# Designing a nanobody against a Bacillales HNH nuclease domain protein

The target is an HNH nuclease domain-containing protein from Bacillales.

Target sequence, possibly a single domain of the protein: MTKTLQKRYKGCKAKLYKIQDMVFVPIHAQRHKTNLCFSQDICNYTADGRTKIHDNLKAINKNVLSSVMKRFIPYRTIEYNDNRISRFIAQYGKCAVTGIELGKSDWHCHHKKPYHLSRDDSYSNLIVLHESVHRLLHLKDAGKIKILVDVLQLNNKQIGKVNELRKQCNNYTI

Starting nanobody, numbered sequentially rather than by an antibody scheme: EVQLVESGGGVVQPGGSLRLSCVASRIDFSKRTFAWYRQTPGNQRDWLATISRSGDTLYADSVKGRFTVSRDNAKNTVYLQMNSLRPEDTALYYCRDFRSPYWGQGTLVTVSS

Predicted complex (target, then binder):
Amino acid sequence: MTKTLQKRYKGCKAKLYKIQDMVFVPIHAQRHKTNLCFSQDICNYTADGRTKIHDNLKAINKNVLSSVMKRFIPYRTIEYNDNRISRFIAQYGKCAVTGIELGKSDWHCHHKKPYHLSRDDSYSNLIVLHESVHRLLHLKDAGKIKILVDVLQLNNKQIGKVNELRKQCNNYTI
Amino acid sequence: EVQLVESGGGVVQPGGSLRLSCVASRIDFSKRTFAWYRQTPGNQRDWLATISRSGDTLYADSVKGRFTVSRDNAKNTVYLQMNSLRPEDTALYYCRDFRSPYWGQGTLVTVSS
């Protein structure tokens, strides 16, 4: 969220970047370490990284992006909150399985390995999914699964992606 | 380009019923999947029900057995029949083309004595 970013980086001397009315913090302005400026491939310290940030941001609806940037989830870590934003941008504001364009509130930032087992908020363990795909990961009723697969119009490749995610959270394949 | 207009909201007493309508335009209605959501102040929108283009339905556990989604392809309209209404059903209700990120203005349902 914008207020969270401002509070987090209050007093920082590093140059803040603005793109399309969004404020971005250079990686070197983060207190101790690794950068997490949206993904390992999106980094404002390199020319390639700056270009990738710009390209991804152009592809995303500005109103939706603003909503995502402003939302802070208080019961989650700072790492989770930053990686949630980074994952959304890296996925072009689209579901990782279906490619469905995401709105303000129709998606989840999902832990591939369940948080209660892994406590892993790293970028690699997070994935942004349309809410119906997220629901499909946890469904066990075969009838509901069949309907939701049809509703989502999943092809075999997408079903394969769903099954990988279901296996990671200890659910049977569909 | 898609336009969805929700209507049918109003004030109703607990235990009462309402039928919401959602008229869609500028789309090939018969080939689209629609969903209903609701939102209370300060909260995210909650998914309630989905109806596929073939008429298959799914419901959130919170409304299963009380709400029924249906569609009339001749009228380009999706309905939400809400029965046994409770005060916690008070919300702004939205319909949505399942694959579109855009939202309409919604229709307000108030359940109070």
């Amino acid at each position: 969220m914008t207020k969270t970013l401002q509070k987090r980086y209050k007093g920082c001397k590093a140059k803040l970047y603005k793109i399309q009315d969004m404020v971005f913090v250079p990686i070197h302005a983060q207190r101790h370490k690794t950068n997490l400026c949206f993904s390992q491939d999106i980094c404002n310290y390199t020319a390639d990284g700056r270009t990738k940030i710009h390209d991804n941001l152009k592809a995303i609806n500005k109103n939706v992006l603003s909503s995502v940037m402003k939302r802070f989830i208080p019961y989650r870590t700072i790492e989770y909150n930053d990686n949630r934003i980074s994952r959304f941008i890296a996925q072009y504001g689209k579901c990782a399985v279906t490619g469905i364009e995401l709105g303000k509130s129709d998606w989840h930032c999902h832990h591939k390995k369940p948080y209660h087992l892994s406590r892993d908020d790293s970028y690699s363990n997070l994935i942004v999914l349309h809410e119906s795909v997220h629901r499909l990961l946890h469904l066990k009723d075969a009838g509901k699964i069949k309907i939701l697969v049809d509703v989502l119009q999943l092809n075999n490749k997408q079903i394969g992606k769903v099954n990988e995610l279901r296996k990671q959270c200890n659910n049977y394949t569909i | 380009e898609v336009q969805l207009v929700e209507s049918g909201g109003g004030v109703v007493q607990p235990g009462g019923s309402l039928r919401l309508s959602c008229v869609a335009s500028r789309i090939d209605f018969s080939k689209r999947t629609f969903a209903w959501y609701r939102q209370t102040p300060g909260n995210q929108r909650d998914w309630l029900a989905t109806i596929s283009r073939s008429g298959d339905t799914l419901y959130a556990d919170s409304v299963k057995g009380r709400f029924t989604v249906s569609r009339d392809n001749a009228k380009n309209t999706v309905y939400l029949q809400m029965n046994s209404l409770r005060p916690e059903d008070t919300a702004l209700y939205y319909c949505r083309d399942f694959r579109s990120p855009y939202w309409g203005q919604g229709t307000l349902v108030t359940v109070s004595s």

All structures here, and all verdicts on whether a mutation helps, harms or preserves binding, are computed rather than measured.

## 1. What do Asp56Ser, Leu58Gly and Tyr102Trp do together?

Predicted binding is sharply reduced, so the starting nanobody remains the parent sequence. In its CDR2, Asp56 rests against the target's Ile147, while Leu58 lies across Lys144, Ile147 and Leu148 on a target helix. Tyr102, in CDR3, has no stable partner.

The variant cannot be placed reliably on the target. Serine should ease repulsion from the target's nearby Asp150, but glycine removes a hydrophobic side chain and loosens the backbone. That is a plausible cost, although the mutations are not tested separately.

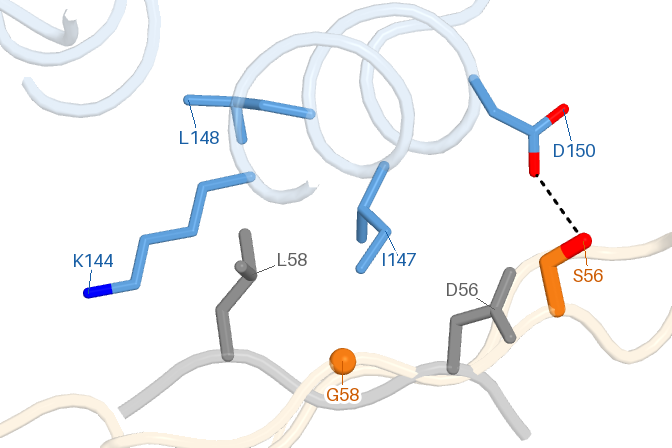
Leu58Gly and Asp56Ser, with old side chains in gray, new ones in orange, and the target's Lys144, Ile147, Leu148 and Asp150 in blue. Dashes in these pictures mark polar contacts in a single prediction; the discussion ignores those that don't recur across predictions.

## 2. Does Arg99Lys make a difference?

Predicted binding is essentially unchanged, and the parent sequence stays. At this CDR3 position, both arginine and lysine lean against the target's Ile100, probably through their long hydrocarbon stems. Lysine adds a hydrogen bond to the target's Gln153, but that brings no evident advantage.

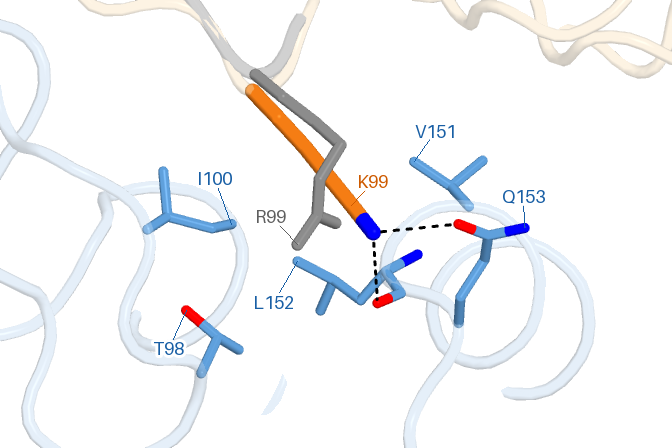
Arg99Lys among the target's Thr98, Ile100, Val151, Leu152 and Gln153.

## 3. How does a design with Ser52His, Leu58Gln and Arg96Tyr fare?

It ranks far worse and is dropped. In the parent sequence, Ser52 only grazes the target's Asp150 and Val151, Leu58 covers the helix around Ile147, and Arg96 in CDR3 forms a salt bridge with the target's Asp106.

The mutations add bulk at 52, put a polar amide against hydrophobic surface at 58 and remove the charge at 96. With no dependable model of the new complex, the loss cannot be assigned to any one of them.

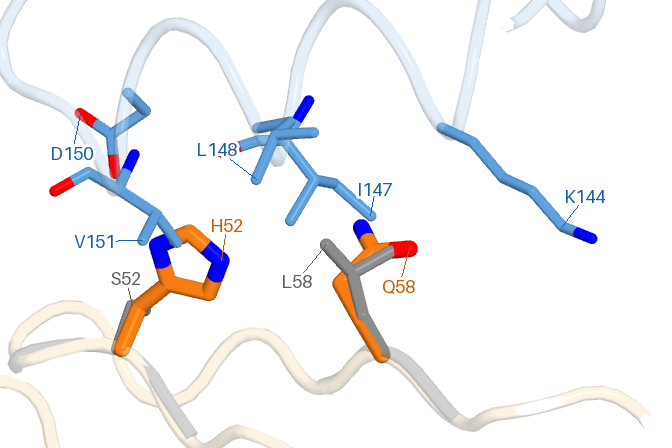
Leu58Gln and Ser52His, overlaid on the earlier pose, near the target's Lys144, Ile147, Leu148, Asp150 and Val151.

## 4. What happens with Asp56Pro and Leu58Gly?

The calculation strongly disfavors the pair, and neither is kept. Both original CDR2 residues touch the target's Ile147, whereas the variant finds no convincing docked position. Proline restricts the backbone and glycine frees it, so the local shape may change just as the leucine's hydrophobic contact disappears.

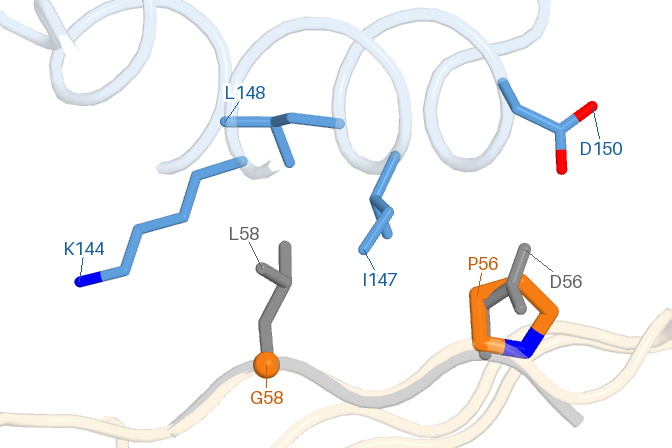
Leu58Gly and Asp56Pro, superimposed on the earlier pose, beside the target's Lys144, Ile147, Leu148 and Asp150.

## 5. What is the effect of Thr33Lys, Thr50Ile and Tyr102Phe?

The modelled interface deteriorates, leaving the parent sequence in place. Thr33 in CDR1 and Thr50 in CDR2 both sit against the target's Val151, while the nanobody's Tyr102 makes no lasting contact.

The new binding geometry is uncertain. A long, charged lysine may be a poor neighbor for valine, and isoleucine, though hydrophobic, may need more room than threonine leaves.

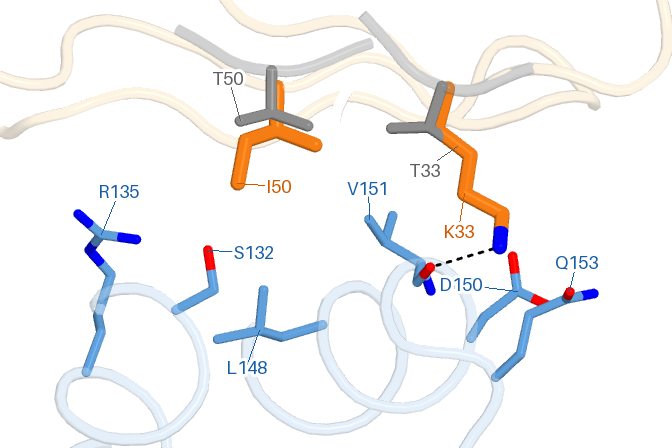
Thr33Lys and Thr50Ile with target residues including Arg135, Leu148 and Val151.

## 6. What does Ser54Lys change?

This mutation is predicted to strengthen binding, and it enters the parent sequence. Ser54 in CDR2 only brushes the target's Asp150, but lysine reaches it and forms a salt bridge. As the sole mutation, it earns the credit, and the likely reason is the positive charge it brings to an acidic spot on the helix.

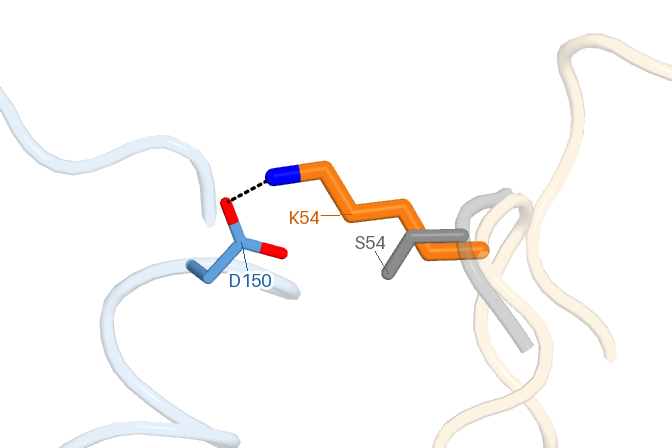
Ser54Lys beside the target's Asp150.

## 7. Where do Arg53Trp, Lys54Gly and Arg96Met lead?

The design ranks far below the parent sequence and is discarded. Before the change, the nanobody's Arg53 and Lys54 both form salt bridges with the target's Asp150, and Arg96 pairs with the target's Asp106.

All the replacements are uncharged, and no well-defined complex emerges. Losing attraction to both acidic sites at once is a reasonable explanation, though tryptophan's bulk or glycine's flexibility could contribute.

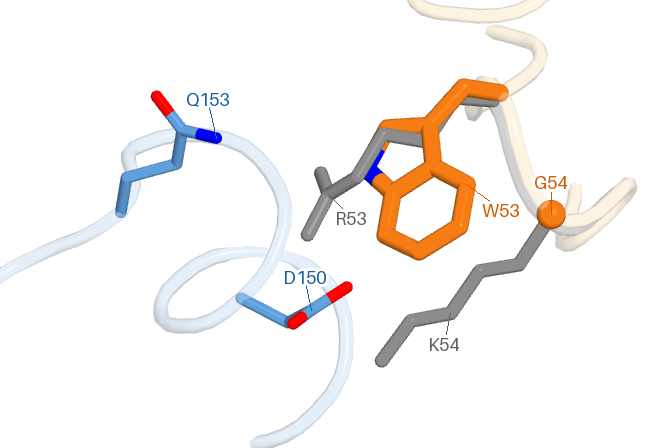
Arg53Trp and Lys54Gly, laid over the earlier pose, near the target's Asp150 and Gln153.

## 8. How does Arg99Asn fare on its own?

Predicted binding falls steeply, so the parent sequence keeps its arginine. That side chain lies along the target's Ile100 and donates a hydrogen bond to the backbone of Leu152. With asparagine, the nanobody's placement becomes unreliable. Since lysine was tolerated earlier, the shorter side chain may lack the reach needed in this version of CDR3.

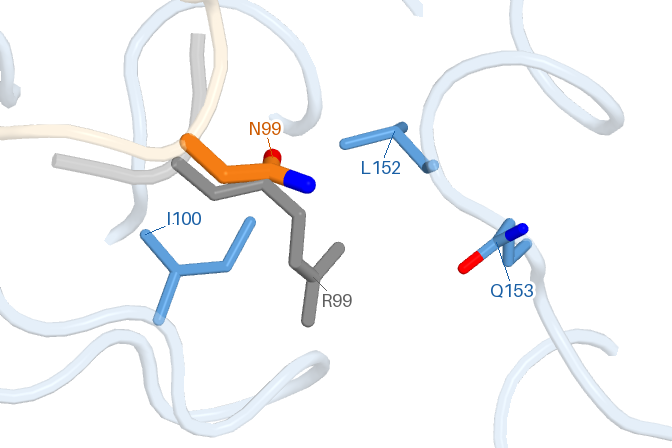
Arg99Asn with the target's Ile100, Leu152 and Gln153.

## 9. What if Arg99Asn comes with Thr33Ser and Phe98His?

The modelled interface improves, and all three mutations are carried forward. Ser33 preserves threonine's contact with the target's Val151. His98 stays against the target's Val151 and Leu152 but gives up phenylalanine's contacts with His130 and Ser132. Asn99 only skims the target's Ile100 and Gln153, while the nanobody's framework residue Trp103 newly meets Asp106.

These contacts do not readily explain the gain. Smaller residues at 33 and 98 may let CDR3 settle differently. Whatever the cause, a mutation that is strongly disfavored alone can belong to a favored combination.

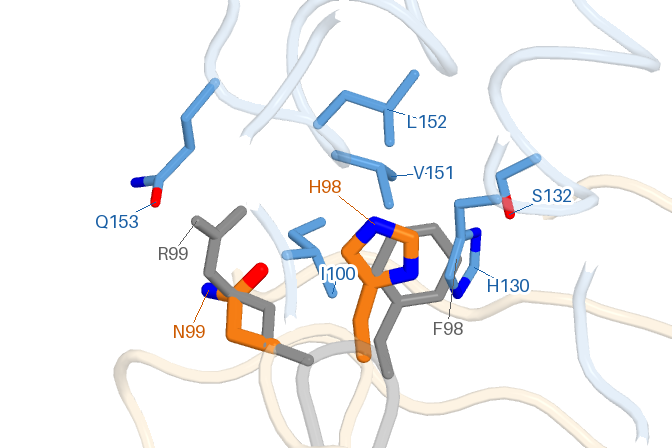
Phe98His and Arg99Asn amid the target's Ile100, His130, Ser132, Val151, Leu152 and Gln153.

## 10. What comes of Arg32Lys with Arg96Tyr?

The pair is favored by the calculation and gives the new parent sequence. Neither residue at CDR1 position 32 engages the target steadily. At 96, tyrosine surrenders the salt bridge to the target's Asp106, but keeps a hydrogen bond to His130 and now also rests against it.

Elsewhere, the nanobody's Arg45 gains a backbone-to-backbone hydrogen bond with the target's Ser105, and Asn99 bonds to the backbone of Val151. The nanobody's Pro101 shifts from the target's Glu101 to Ile100, and His98 loses touch with Leu152. The benefit may come from this wider adjustment. Arg96Tyr also appeared in design 3, so that poor result probably reflected the surrounding sequence.

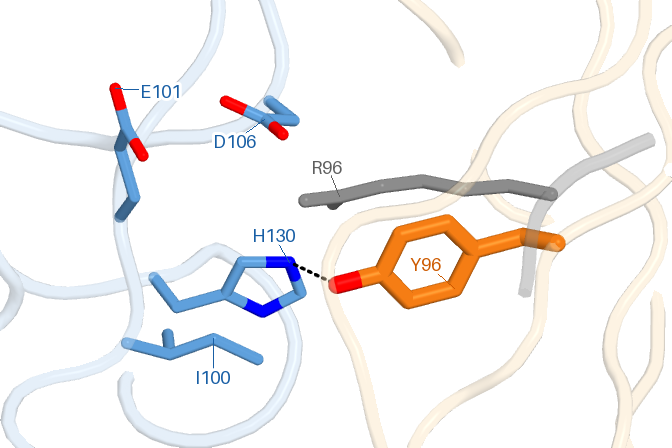
Arg96Tyr near the target's Ile100, Glu101, Asp106 and His130.

## 11. How do Ser33Met and Asn99Val affect the design?

They are predicted to weaken binding greatly and are not adopted. Both original residues engage the target's Val151, Ser33 through close contact and Asn99 through a hydrogen bond to its backbone.

The variant yields no trustworthy bound structure. Methionine may crowd a site that accommodates serine or threonine, and valine's side chain cannot form asparagine's hydrogen bond.

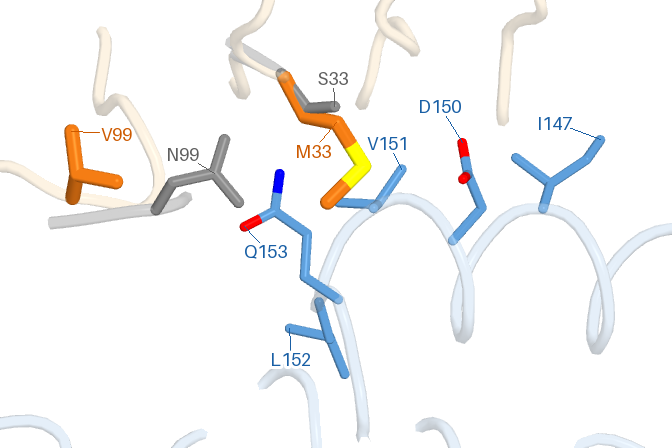
Ser33Met and Asn99Val, placed on the earlier pose, with the target's Ile147, Asp150, Val151, Leu152 and Gln153.

## 12. What about Ser33Tyr and His98Asn?

This design ranks far worse, and the parent sequence stands. Ser33 and His98 both touch the target's Val151, but the positions of their replacements cannot be established with confidence.

Lysine, methionine and tyrosine at 33 have now all appeared in disfavored designs. That suggests limited space, although each came with at least one other mutation.

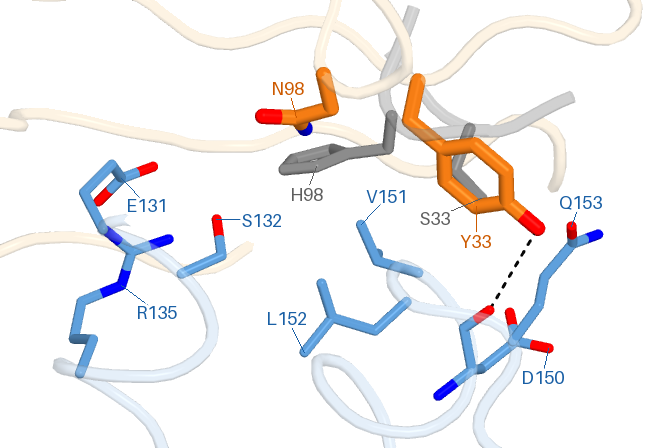
His98Asn and Ser33Tyr with target residues including Ser132, Arg135, Val151 and Leu152.

## 13. What follows from Ser52Asn and Tyr96Leu?

Predicted binding is reduced, so both are set aside. Asn52 turns serine's glancing contact with the target's Asp150 into a hydrogen bond, and His98 gains one to the target's Ser132. Leu96, however, loses tyrosine's hold on His130 and finds no steady substitute.

The framework's Gln44 and Arg45 also lose their hydrogen bonds to the target backbone at Trp107 and Ser105, and Pro101 slips back from the target's Ile100 to Glu101. The losses appear to outweigh the new bonds.

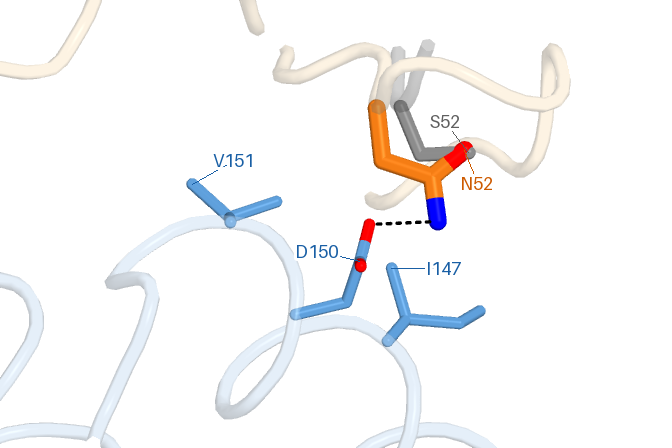
Ser52Asn beside the target's Ile147, Asp150 and Val151.

## 14. Do Arg53His, Thr57Arg and Tyr96Lys shift the balance?

The design ranks about level with the parent sequence, which is retained. His53 loses arginine's salt bridge and backbone hydrogen bond to the target's Asp150, and position 57 hardly reaches the target's Ile147 with either side chain. Lys96 trades the target's His130 for a salt bridge with Asp106.

The nanobody's His98 gains hydrogen bonds to His130 and Ser132, but its Gln44 and Arg45 lose contacts around the target's Ser105 and Trp107, and its Asp56 comes near the like-charged Asp150. Gains and losses seem to cancel.

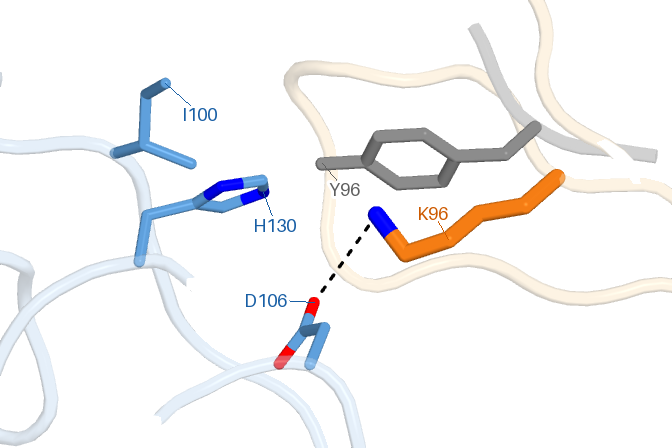
Tyr96Lys with the target's Ile100, Asp106 and His130.

## 15. How does the interface respond to Leu58Val?

The modelled interface deteriorates, and leucine stays. Valine still touches the target's Lys144 and Ile147 but no longer reaches Leu148. New hydrogen bonds from the nanobody's Gln44 and Asn99, to the target's Ser105 backbone and Gln153 respectively, do not compensate.

This design isolates position 58. It suggests that the side chain needs length as well as hydrophobic character, which fits the earlier results with glycine and polar glutamine.

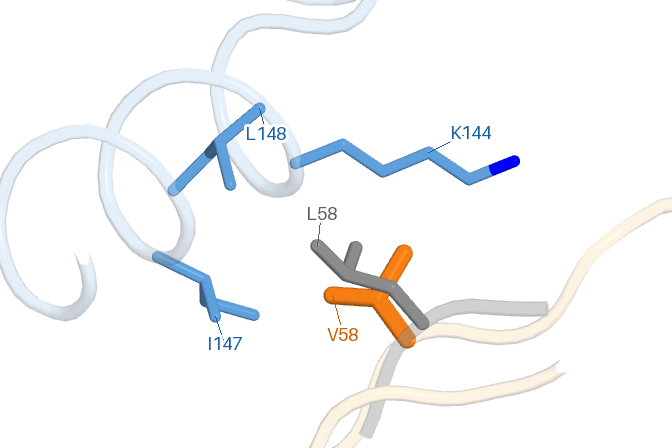
Leu58Val against the target's Lys144, Ile147 and Leu148.

## 16. What results from Tyr96Asn and Asn99Thr?

Predicted binding is about the same, and the parent sequence is unchanged. Asn96 has no stable contact in place of tyrosine's with the target's His130. Thr99 loses the hydrogen bond to the Val151 backbone and merely grazes the target's Ile100, while the nanobody's Pro101 moves from Ile100 to Glu101.

The contacts do not explain why this costs so little. The result cautions against treating either Tyr96 or Asn99 as indispensable.

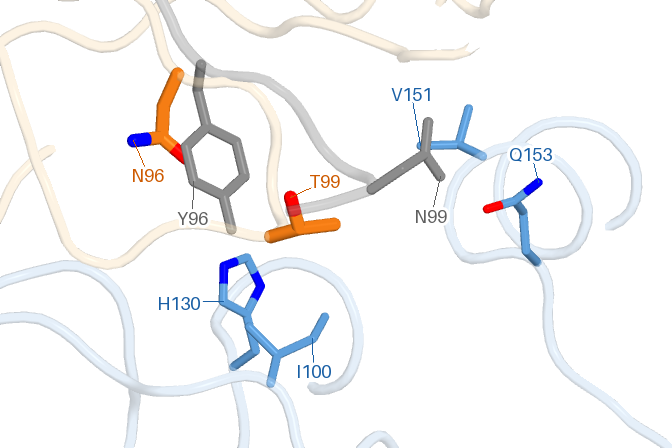
Tyr96Asn and Asn99Thr near the target's Ile100, His130, Val151 and Gln153.

## 17. What does Tyr102Ala do?

The design ranks better and becomes the parent sequence. Neither tyrosine nor alanine at this CDR3 position contacts the target steadily, but the nanobody's Asn99 now settles against the target's Gln153. The effect is probably indirect, with removal of the ring allowing the loop to adjust.

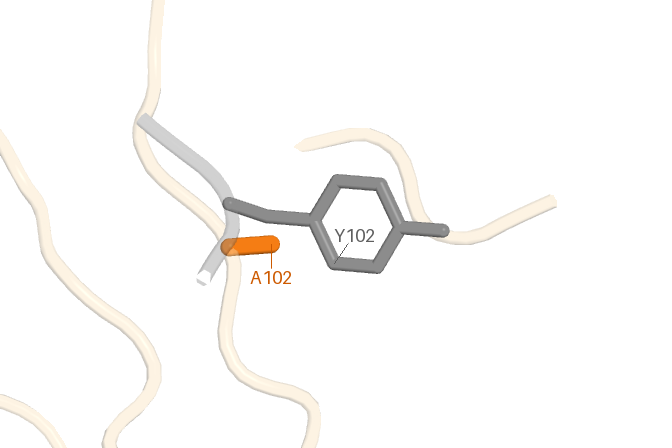
Tyr102Ala, with no target residue close enough to be drawn.

## Which design ranks best overall?

Design 17 does. It carries Arg32Lys, Thr33Ser, Ser54Lys, Arg96Tyr, Phe98His, Arg99Asn and Tyr102Ala, ranks far better than the starting nanobody, and has a confidently predicted interface.

Final sequence: EVQLVESGGGVVQPGGSLRLSCVASRIDFSKKSFAWYRQTPGNQRDWLATISRKGDTLYADSVKGRFTVSRDNAKNTVYLQMNSLRPEDTALYYCYDHNSPAWGQGTLVTVSS

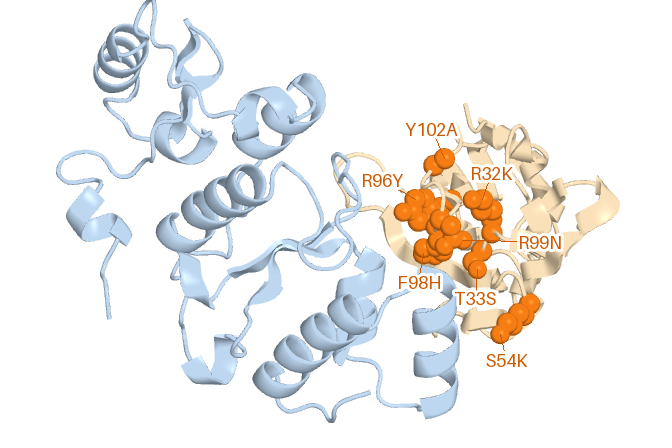
The whole final complex, with the target in pale blue, the nanobody in pale orange and side chains that differ from the start as orange spheres.

## What does this target want from a binder?

The predictions favor close coverage of the target helix from Lys144 to Leu152. The nanobody's Leu58 supplies a hydrophobic side chain long enough to reach Leu148, while Ser33, Thr50 and His98 gather around the target's Val151. Positive charge near the target's Asp150 is also favored. Lys54 helps as a single mutation, although Arg53 holds the salt bridge in the final model.

The framework carries another part of the modelled interface, using aromatic side chains and hydrogen bonds. Tyr37 and Trp47 meet the target's Glu131 and Arg135, while Gln39, Gln44, Arg45 and Trp103 engage its Ser105 to Trp107 stretch. These framework positions were never mutated, so their preferences are untested.

CDR3 preferences depend more on context. Tyr96 suits the target's His130, yet designs with lysine or asparagine there rank similarly. Asn99 is favored in company with Ser33 and His98, Pro101 rests on the target's Ile100, and alanine is preferred to tyrosine at 102.

The calculations argue against shortening Leu58. Less directly, because the evidence comes from combined mutations, they also disfavor large residues at 33 and removing the positive charges at 53, 54 and 96 all at once.